Engineer: The target is a bacterial MoaD/ThiS family protein, and the site spans several strands with neighboring helical and loop segments.

Target sequence: MSWFGKRAPTIAVHVLIRGRIGEGWYDVDRTVKLAPGTTLAQLIADGERLGLPLATAVADSPHLAHTLMWNGERCPVDEHGARVLADGDELYLLAPLAGG

Starting minibinder, 94 residues: MSRRMILYLAKYIASMAEWAREQARNNMEFHRGFLKDEEDVRRFRRGLKAYADELLRELEGSGDPEDRELYEYVLYVKSYVDEVVDDIERIMRQ

Predicted starting complex, target first:
Amino acid sequence: MSWFGKRAPTIAVHVLIRGRIGEGWYDVDRTVKLAPGTTLAQLIADGERLGLPLATAVADSPHLAHTLMWNGERCPVDEHGARVLADGDELYLLAPLAGG
Amino acid sequence: MSRRMILYLAKYIASMAEWAREQARNNMEFHRGFLKDEEDVRRFRRGLKAYADELLRELEGSGDPEDRELYEYVLYVKSYVDEVVDDIERIMRQ
């Protein structure tokens, strides 16, 4: 088997979570490695395990569920949750900052 | 911060303002912890403009023509936020 010395393939997704979201202040700027075939909804649901409070951020600020930015385009979570993430994808969750 | 990231963040700023205006125009339930009153609208405007100012600082002083074009775009977005939020305020006062 040619895979014996090969690590399982992963994709890399850049996650930026910044600003006041619900009761919390976030300053997350991380690239996470995920299994190929991971959907947006799965990443959000499993974010806590990855050290990314994505489910909490989306739940605490419902407007962010409608304004998630995926590769420069607005992608509401409820319309795009089943969409499969690709290597190099960029996901931004930004809240308006009060006072910078 | 890369030019691509700055461009995406500038688009994000504009898109969030437009989405909020759409909610106000449609009298939808966007008040769930969002634009409930005048103070929320002031914070929203201030927050979006603060993001734009952060992007402008990243680009300030560069001699690179692409950075100068992006700087002008972010300036446009900052002004656009004011126009959109002004619309939101007018709608909310009706």

Analyst: All the structures and binding effects here come from computation, with none measured. Mutations are always in the binder, and the parent sequence is the best design so far.

Engineer: What does S15->W + W19->S + Y51->W do?

Analyst: Positions 15 and 19 lie in helix 1, and 51 in helix 2. The starting binder has no reliable placement, so their contacts are unknown. The mutant is predicted to be deleterious. Its placement is also uncertain, leaving the cause open.

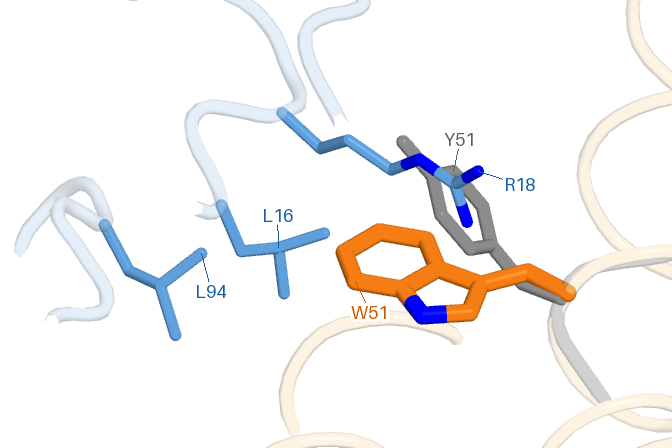
Y51->W near target L16, R18 and L94, with the old binder overlaid on the new pose, the old side chain gray, the new one orange and target residues blue. In every panel, a dashed line is a polar contact in that particular model; a bond that most other predictions lack is treated as absent in the text.

Engineer: And S15->V?

Analyst: Replacing this serine, whose contacts are unknown, is predicted to strengthen binding. The binder now takes a defined position, with V15 against target M69 and R74. A small hydrophobic group probably suits the methionine and the arginine's carbon chain. This becomes the parent sequence.

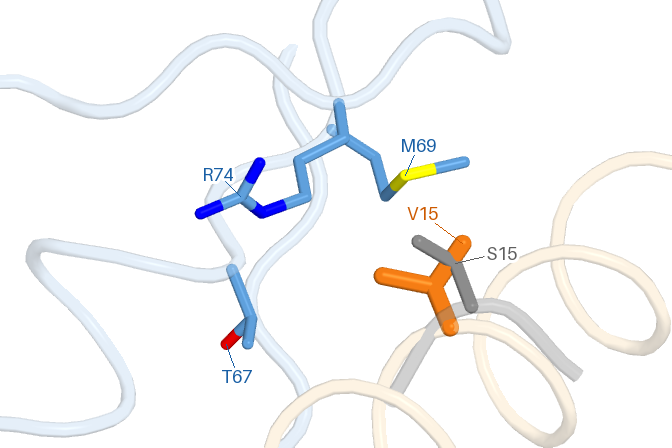
S15->V with target T67, M69 and R74.

Engineer: What about L9->F in helix 1?

Analyst: L9 rests on target strand residues L16, Y92 and L94. Phenylalanine is expected to hurt. The placement becomes uncertain, perhaps because the ring is too bulky for this hydrophobic patch.

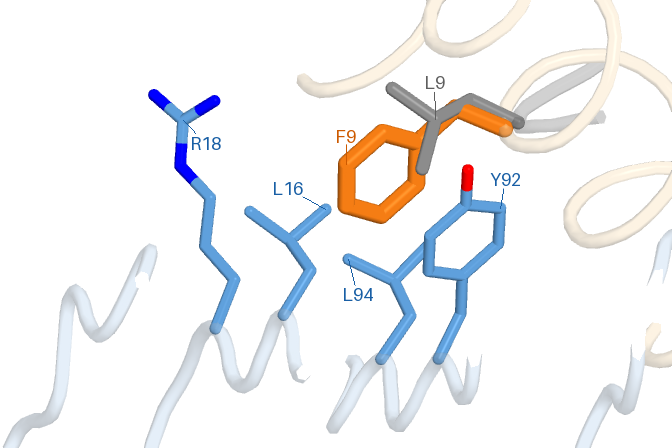
L9->F with target L16, Y92 and L94.

Engineer: How does Y12->F fare?

Analyst: Y12, in helix 1, contacts target T67, M69 and Y92 through L94, hydrogen bonding to T67 and the backbones of T67 and L94. The modelled interaction gets weaker. No clear pose remains; phenylalanine probably gives up the hydroxyl's bonds and offers nothing in return.

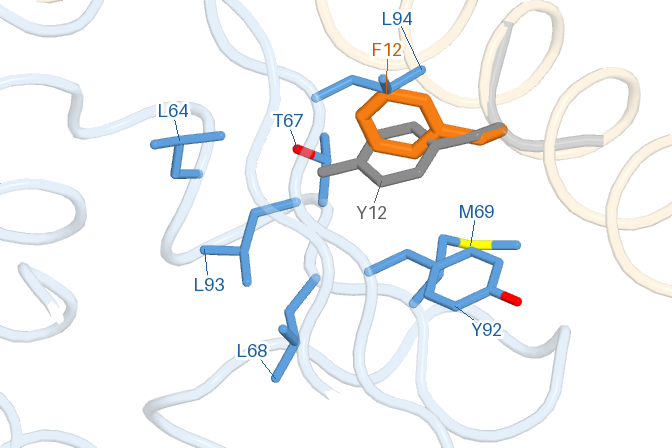
Y12->F, overlaid on the earlier pose, with target T67, M69, Y92 and L94.

Engineer: K11->N, in the same helix?

Analyst: K11 only grazes target M69, G72 and E73. The result is a large predicted loss, with no dependable pose. Those light contacts hardly explain it, though the positive charge may complement target E73.

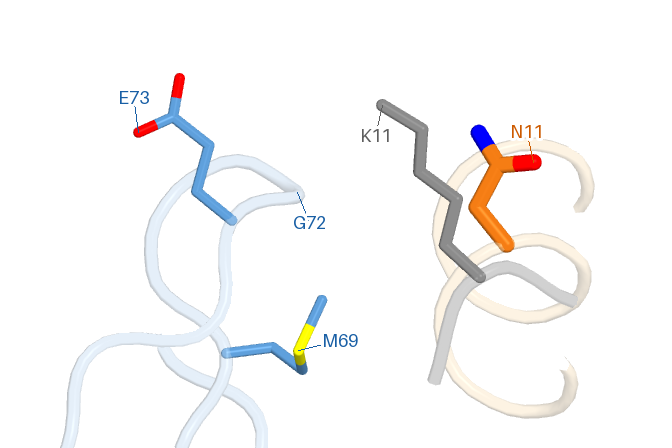
K11->N with target M69, G72 and E73.

Engineer: What happens with R4->Y?

Analyst: R4, early in helix 1, forms a salt bridge with target E90. Tyrosine is predicted to weaken binding greatly. The docking becomes unclear, plausibly because a neutral ring cannot maintain the charge pair.

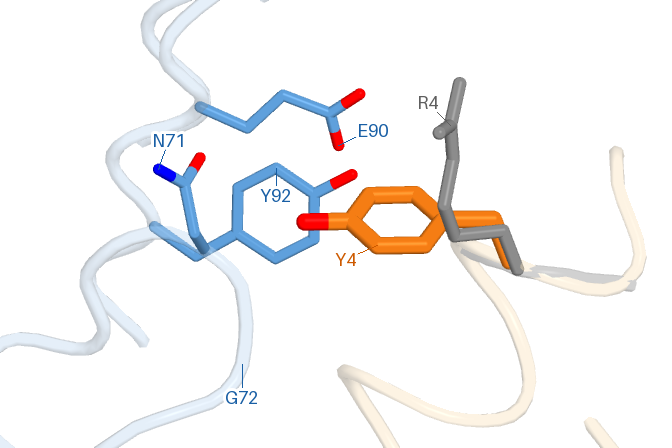
R4->Y, overlaid on the earlier pose, with target N71, E90 and Y92.

Engineer: And Y51->N in helix 2?

Analyst: Y51 lies against target R18 and L94. This mutation is predicted to be deleterious. Its contacts are unresolved, but asparagine is probably too small and polar to cover the same surface.

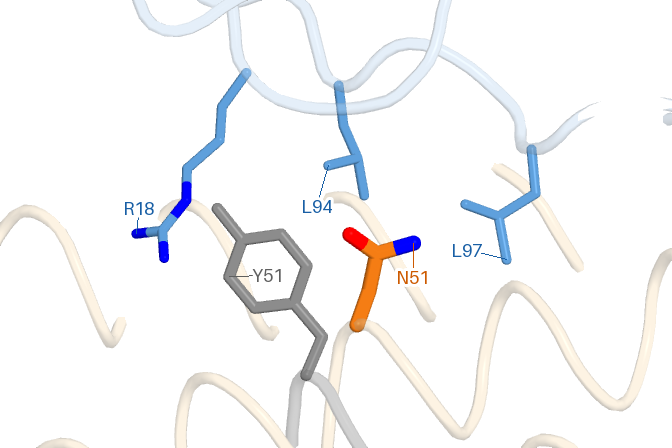
Y51->N with target R18, L94 and L97.

Engineer: What about V15->F + W19->N + Y51->D?

Analyst: V15 touches target M69 and R74, W19 covers the target's helical H63, H66 and T67, and Y51 meets target R18 and L94. The combination is expected to hurt badly. No reliable pose emerges, and with several packing sites altered, no single mutation can be blamed.

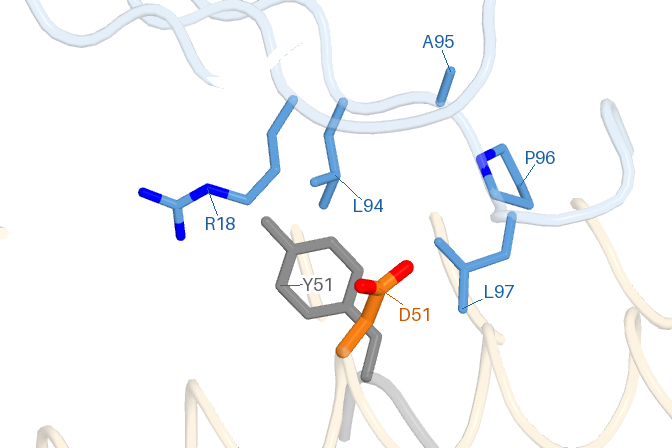
Y51->D with target R18, L94 and P96.

Engineer: How about K11->Q?

Analyst: The lysine again brushes target M69, G72 and E73. With glutamine the modelled interaction gets much weaker, and the placement is uncertain. Both neutral amides fare poorly, suggesting that charge or reach matters here.

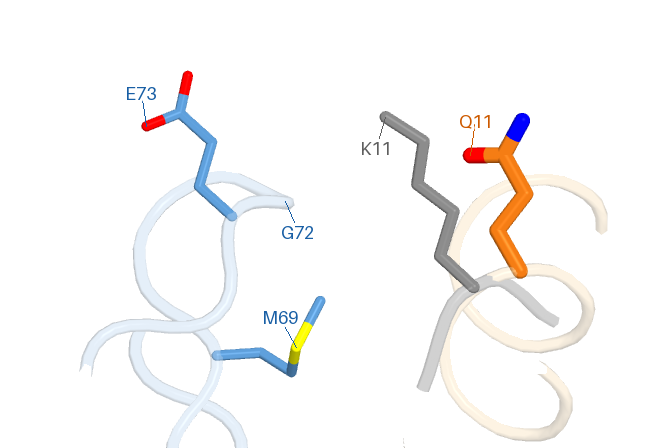
K11->Q with target M69, G72 and E73.

Engineer: E29->K + F44->Q + L48->F?

Analyst: Loop residue E29 has no lasting target contact. In helix 2, F44 skims target A98 and L48 sits against target L97. A large loss is predicted, without a clear pose. Disturbed hydrophobic packing could be responsible, but the effects cannot be separated.

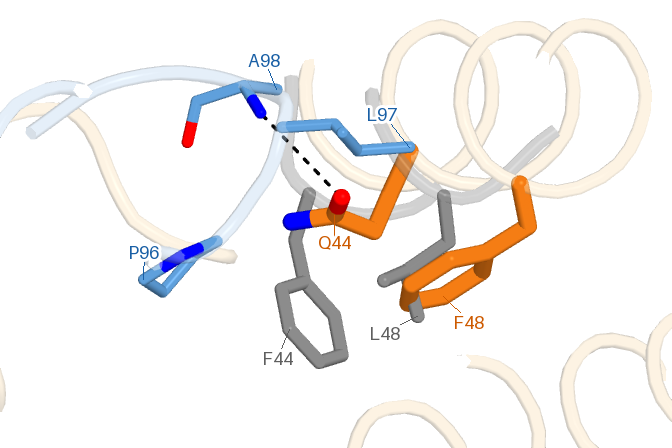
F44->Q + L48->F with target P96, L97 and A98.

Engineer: What does Y12->R + R43->Q + L48->K do?

Analyst: Y12 hydrogen bonds to target T67 and L94, while R43 and L48 in helix 2 touch target A98 and L97, respectively. This mutant is predicted to be strongly deleterious. Its position is unresolved; placing charges against largely nonpolar surface is one possible cause.

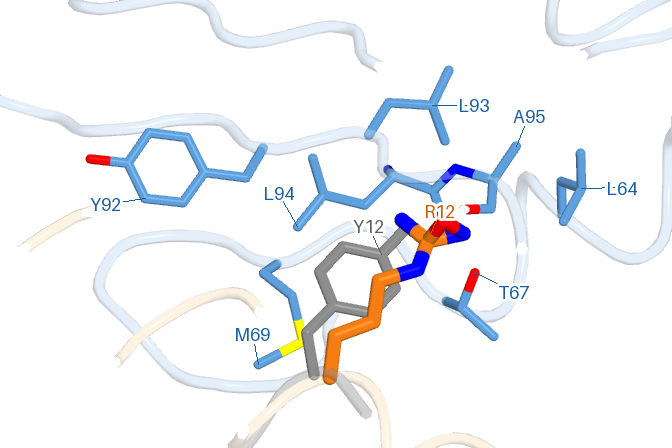
Y12->R with target T67, M69, Y92 and L94.

Engineer: And Y12->W?

Analyst: The tyrosine makes those hydrogen bonds while lying against target M69 and Y92. Tryptophan is predicted to strengthen binding greatly. It contacts target M69, L94, A95 and P96, and its broader ring probably more than repays the lost hydroxyl. Binder M16 and L48 now reach target P96, and W19 reaches target P62, while R43 leaves target A98 and Y51 leaves target L94. W12 joins V15 in the parent sequence.

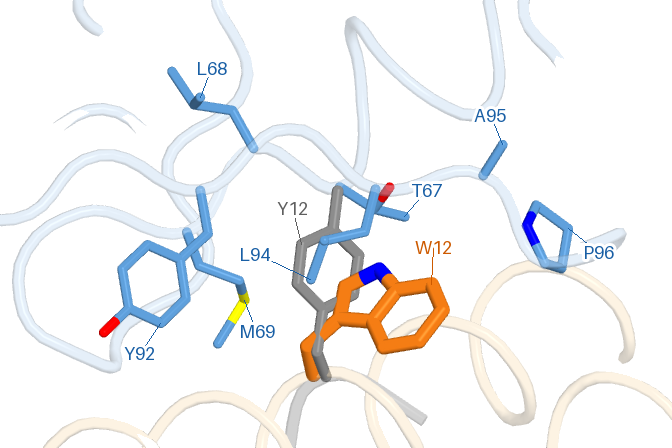
Y12->W with target M69, L94, A95 and P96.

Engineer: How does F44->L compare?

Analyst: In this parent sequence, F44 rests on target P96. The change is predicted to be neutral. Leucine keeps the contact, so an aromatic ring seems unnecessary. The parent sequence retains F44.

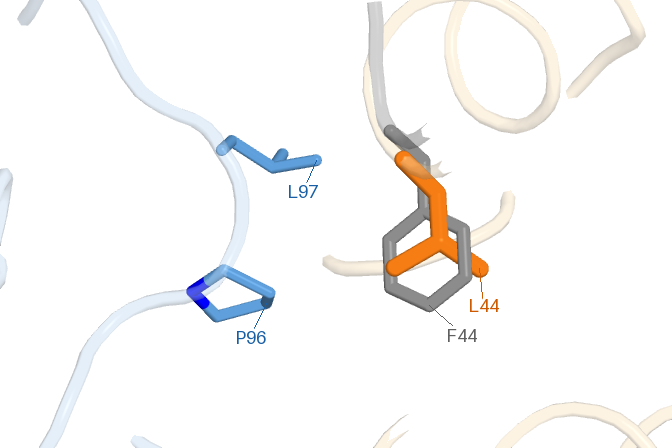
F44->L with target P96 and L97.

Engineer: What about W19->Q?

Analyst: W19 spreads over target P62, H63, H66 and T67. Glutamine brings a large predicted loss. It touches target T67 and hydrogen bonds to target R74, and binder Q23 gains a hydrogen bond to target H63. However, binder M5 loses target Y92, and L9 loses target L16 and L94. The broad ring probably helps seat the whole helix.

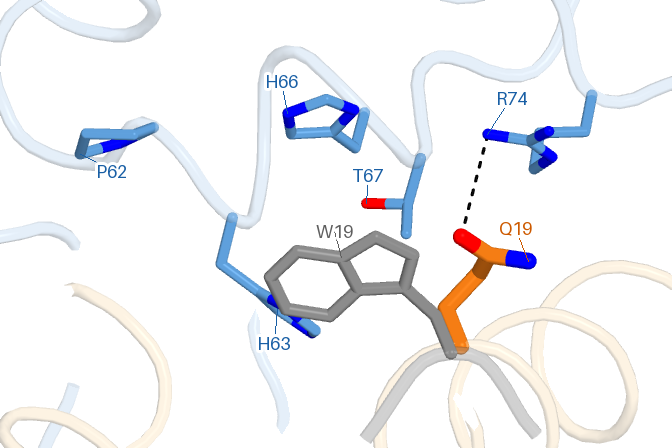
W19->Q with target P62, H63, H66, T67 and R74.

Engineer: And F30->S?

Analyst: This loop phenylalanine touches target P62. Predicted binding is essentially unchanged. Serine makes no persistent contact, suggesting that this one is dispensable. The parent sequence stays the same.

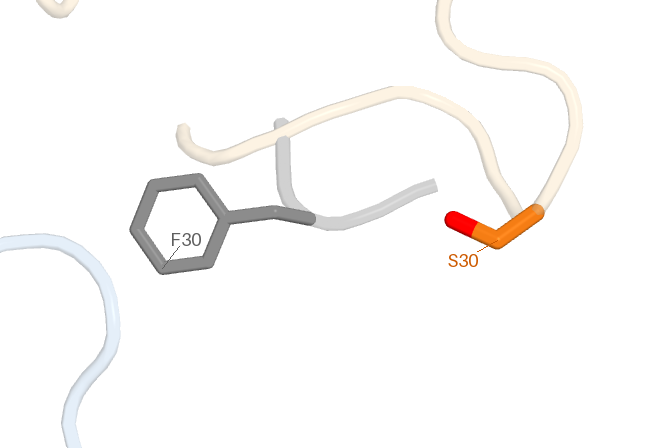
F30->S, with the old binder overlaid on the new pose and no target residue close enough to draw.

Engineer: M16->Q, in helix 1?

Analyst: M16 nestles against target H63, T67 and P96. The mutation is expected to hurt considerably. Glutamine hydrogen bonds to the first two and still touches the proline, but binder L9, W19 and L48 lose target L16, P62 and P96, respectively. The polar bonds apparently cannot make up for the lost packing.

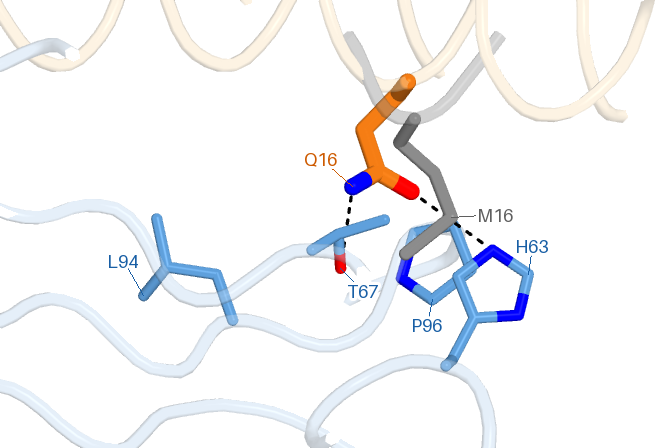
M16->Q with target H63, T67 and P96.

Engineer: What happens with F44->Y?

Analyst: F44 sits against target P96. The modelled interaction gets far weaker. Tyrosine keeps that contact and binder Y51 gains target L97, but L9 loses target L16 and L94, and M16 loses target H63. Since leucine is tolerated, accommodating the hydroxyl may be what shifts the binder.

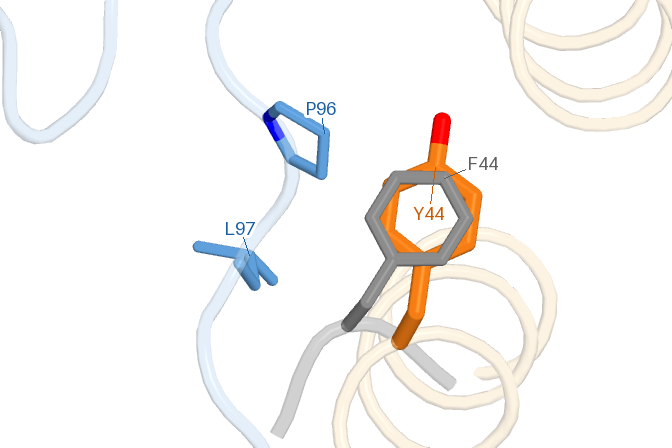
F44->Y with target P96 and L97.

Engineer: And M5->K + L9->I + E60->A?

Analyst: In helix 1, M5 and L9 both touch target L16 and Y92, and L9 also meets target L94. Loop residue E60 has no stable target contact. Together the mutations are predicted to be beneficial. K5 and I9 preserve the packing, K5 adds a salt bridge to target D29, and A60 stays uninvolved. The bridge is a plausible reason, though no mutant isolates it. All three enter the parent sequence.

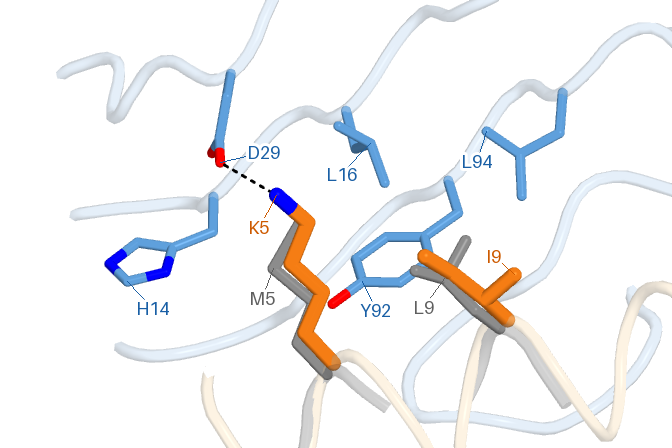
M5->K + L9->I with target L16, D29, Y92 and L94.

Engineer: What about I9->L + V15->N + N26->T?

Analyst: I9 contacts target L16, Y92 and L94, and V15 contacts target T67, M69 and R74. N26, also in helix 1, has no regular target partner. This mutant is predicted to weaken binding. L9 loses target L16, N15 keeps only target R74, and T26 gains nothing. Reduced hydrophobic packing is the likely cause, although each mutation's share is unknown.

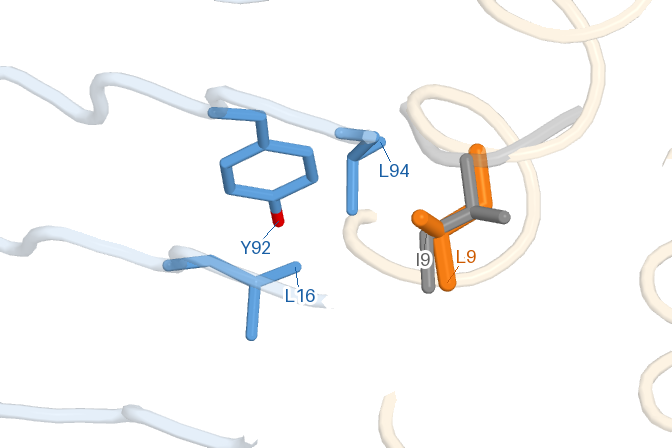
I9->L with target L16, Y92 and L94.

Engineer: Which design is best overall?

Analyst: The one carrying M5->K + L9->I + Y12->W + S15->V + E60->A. It shows a large predicted gain over the start and has a confidently modelled interface.

Final sequence: MSRRKILYIAKWIAVMAEWAREQARNNMEFHRGFLKDEEDVRRFRRGLKAYADELLRELAGSGDPEDRELYEYVLYVKSYVDEVVDDIERIMRQ

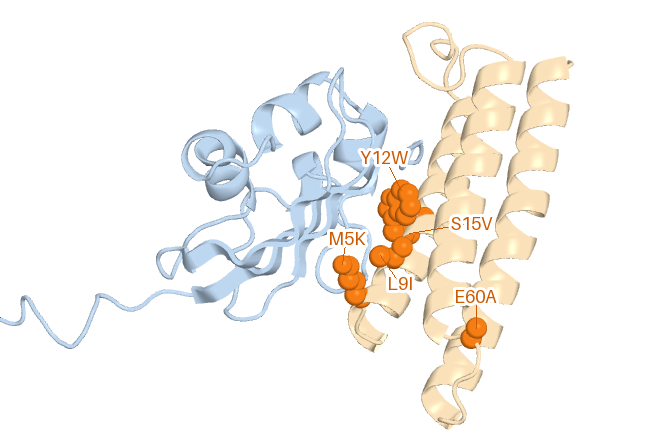
The final complex, with the target pale blue, the binder pale orange and side chains that differ from the start as orange spheres.

Engineer: What does this target want from a binder?

Analyst: The predictions favor a hydrophobic face on helix 1. At its center, W12 covers target M69 and L94 through P96, and in the final design hydrogen bonds to the target's L94 backbone. Around it, they favor an aliphatic residue at 9 against the target's strands, a small nonpolar one at 15 against target M69, and methionine at 16 and tryptophan at 19 against target H63 and T67.

Complementary charges border this face: binder R4, K5, K11 and E54 pair with target E90, D29, E73 and R18, respectively. On helix 2, the predictions favor phenylalanine or leucine at 44 and support keeping L48 and Y51, all against target P96.

They disfavor phenylalanine at 9 or 12, tyrosine at 44, removing the positive charge at 4 or 11, and polar amides at 16, 19 or 51, even where an amide adds hydrogen bonds.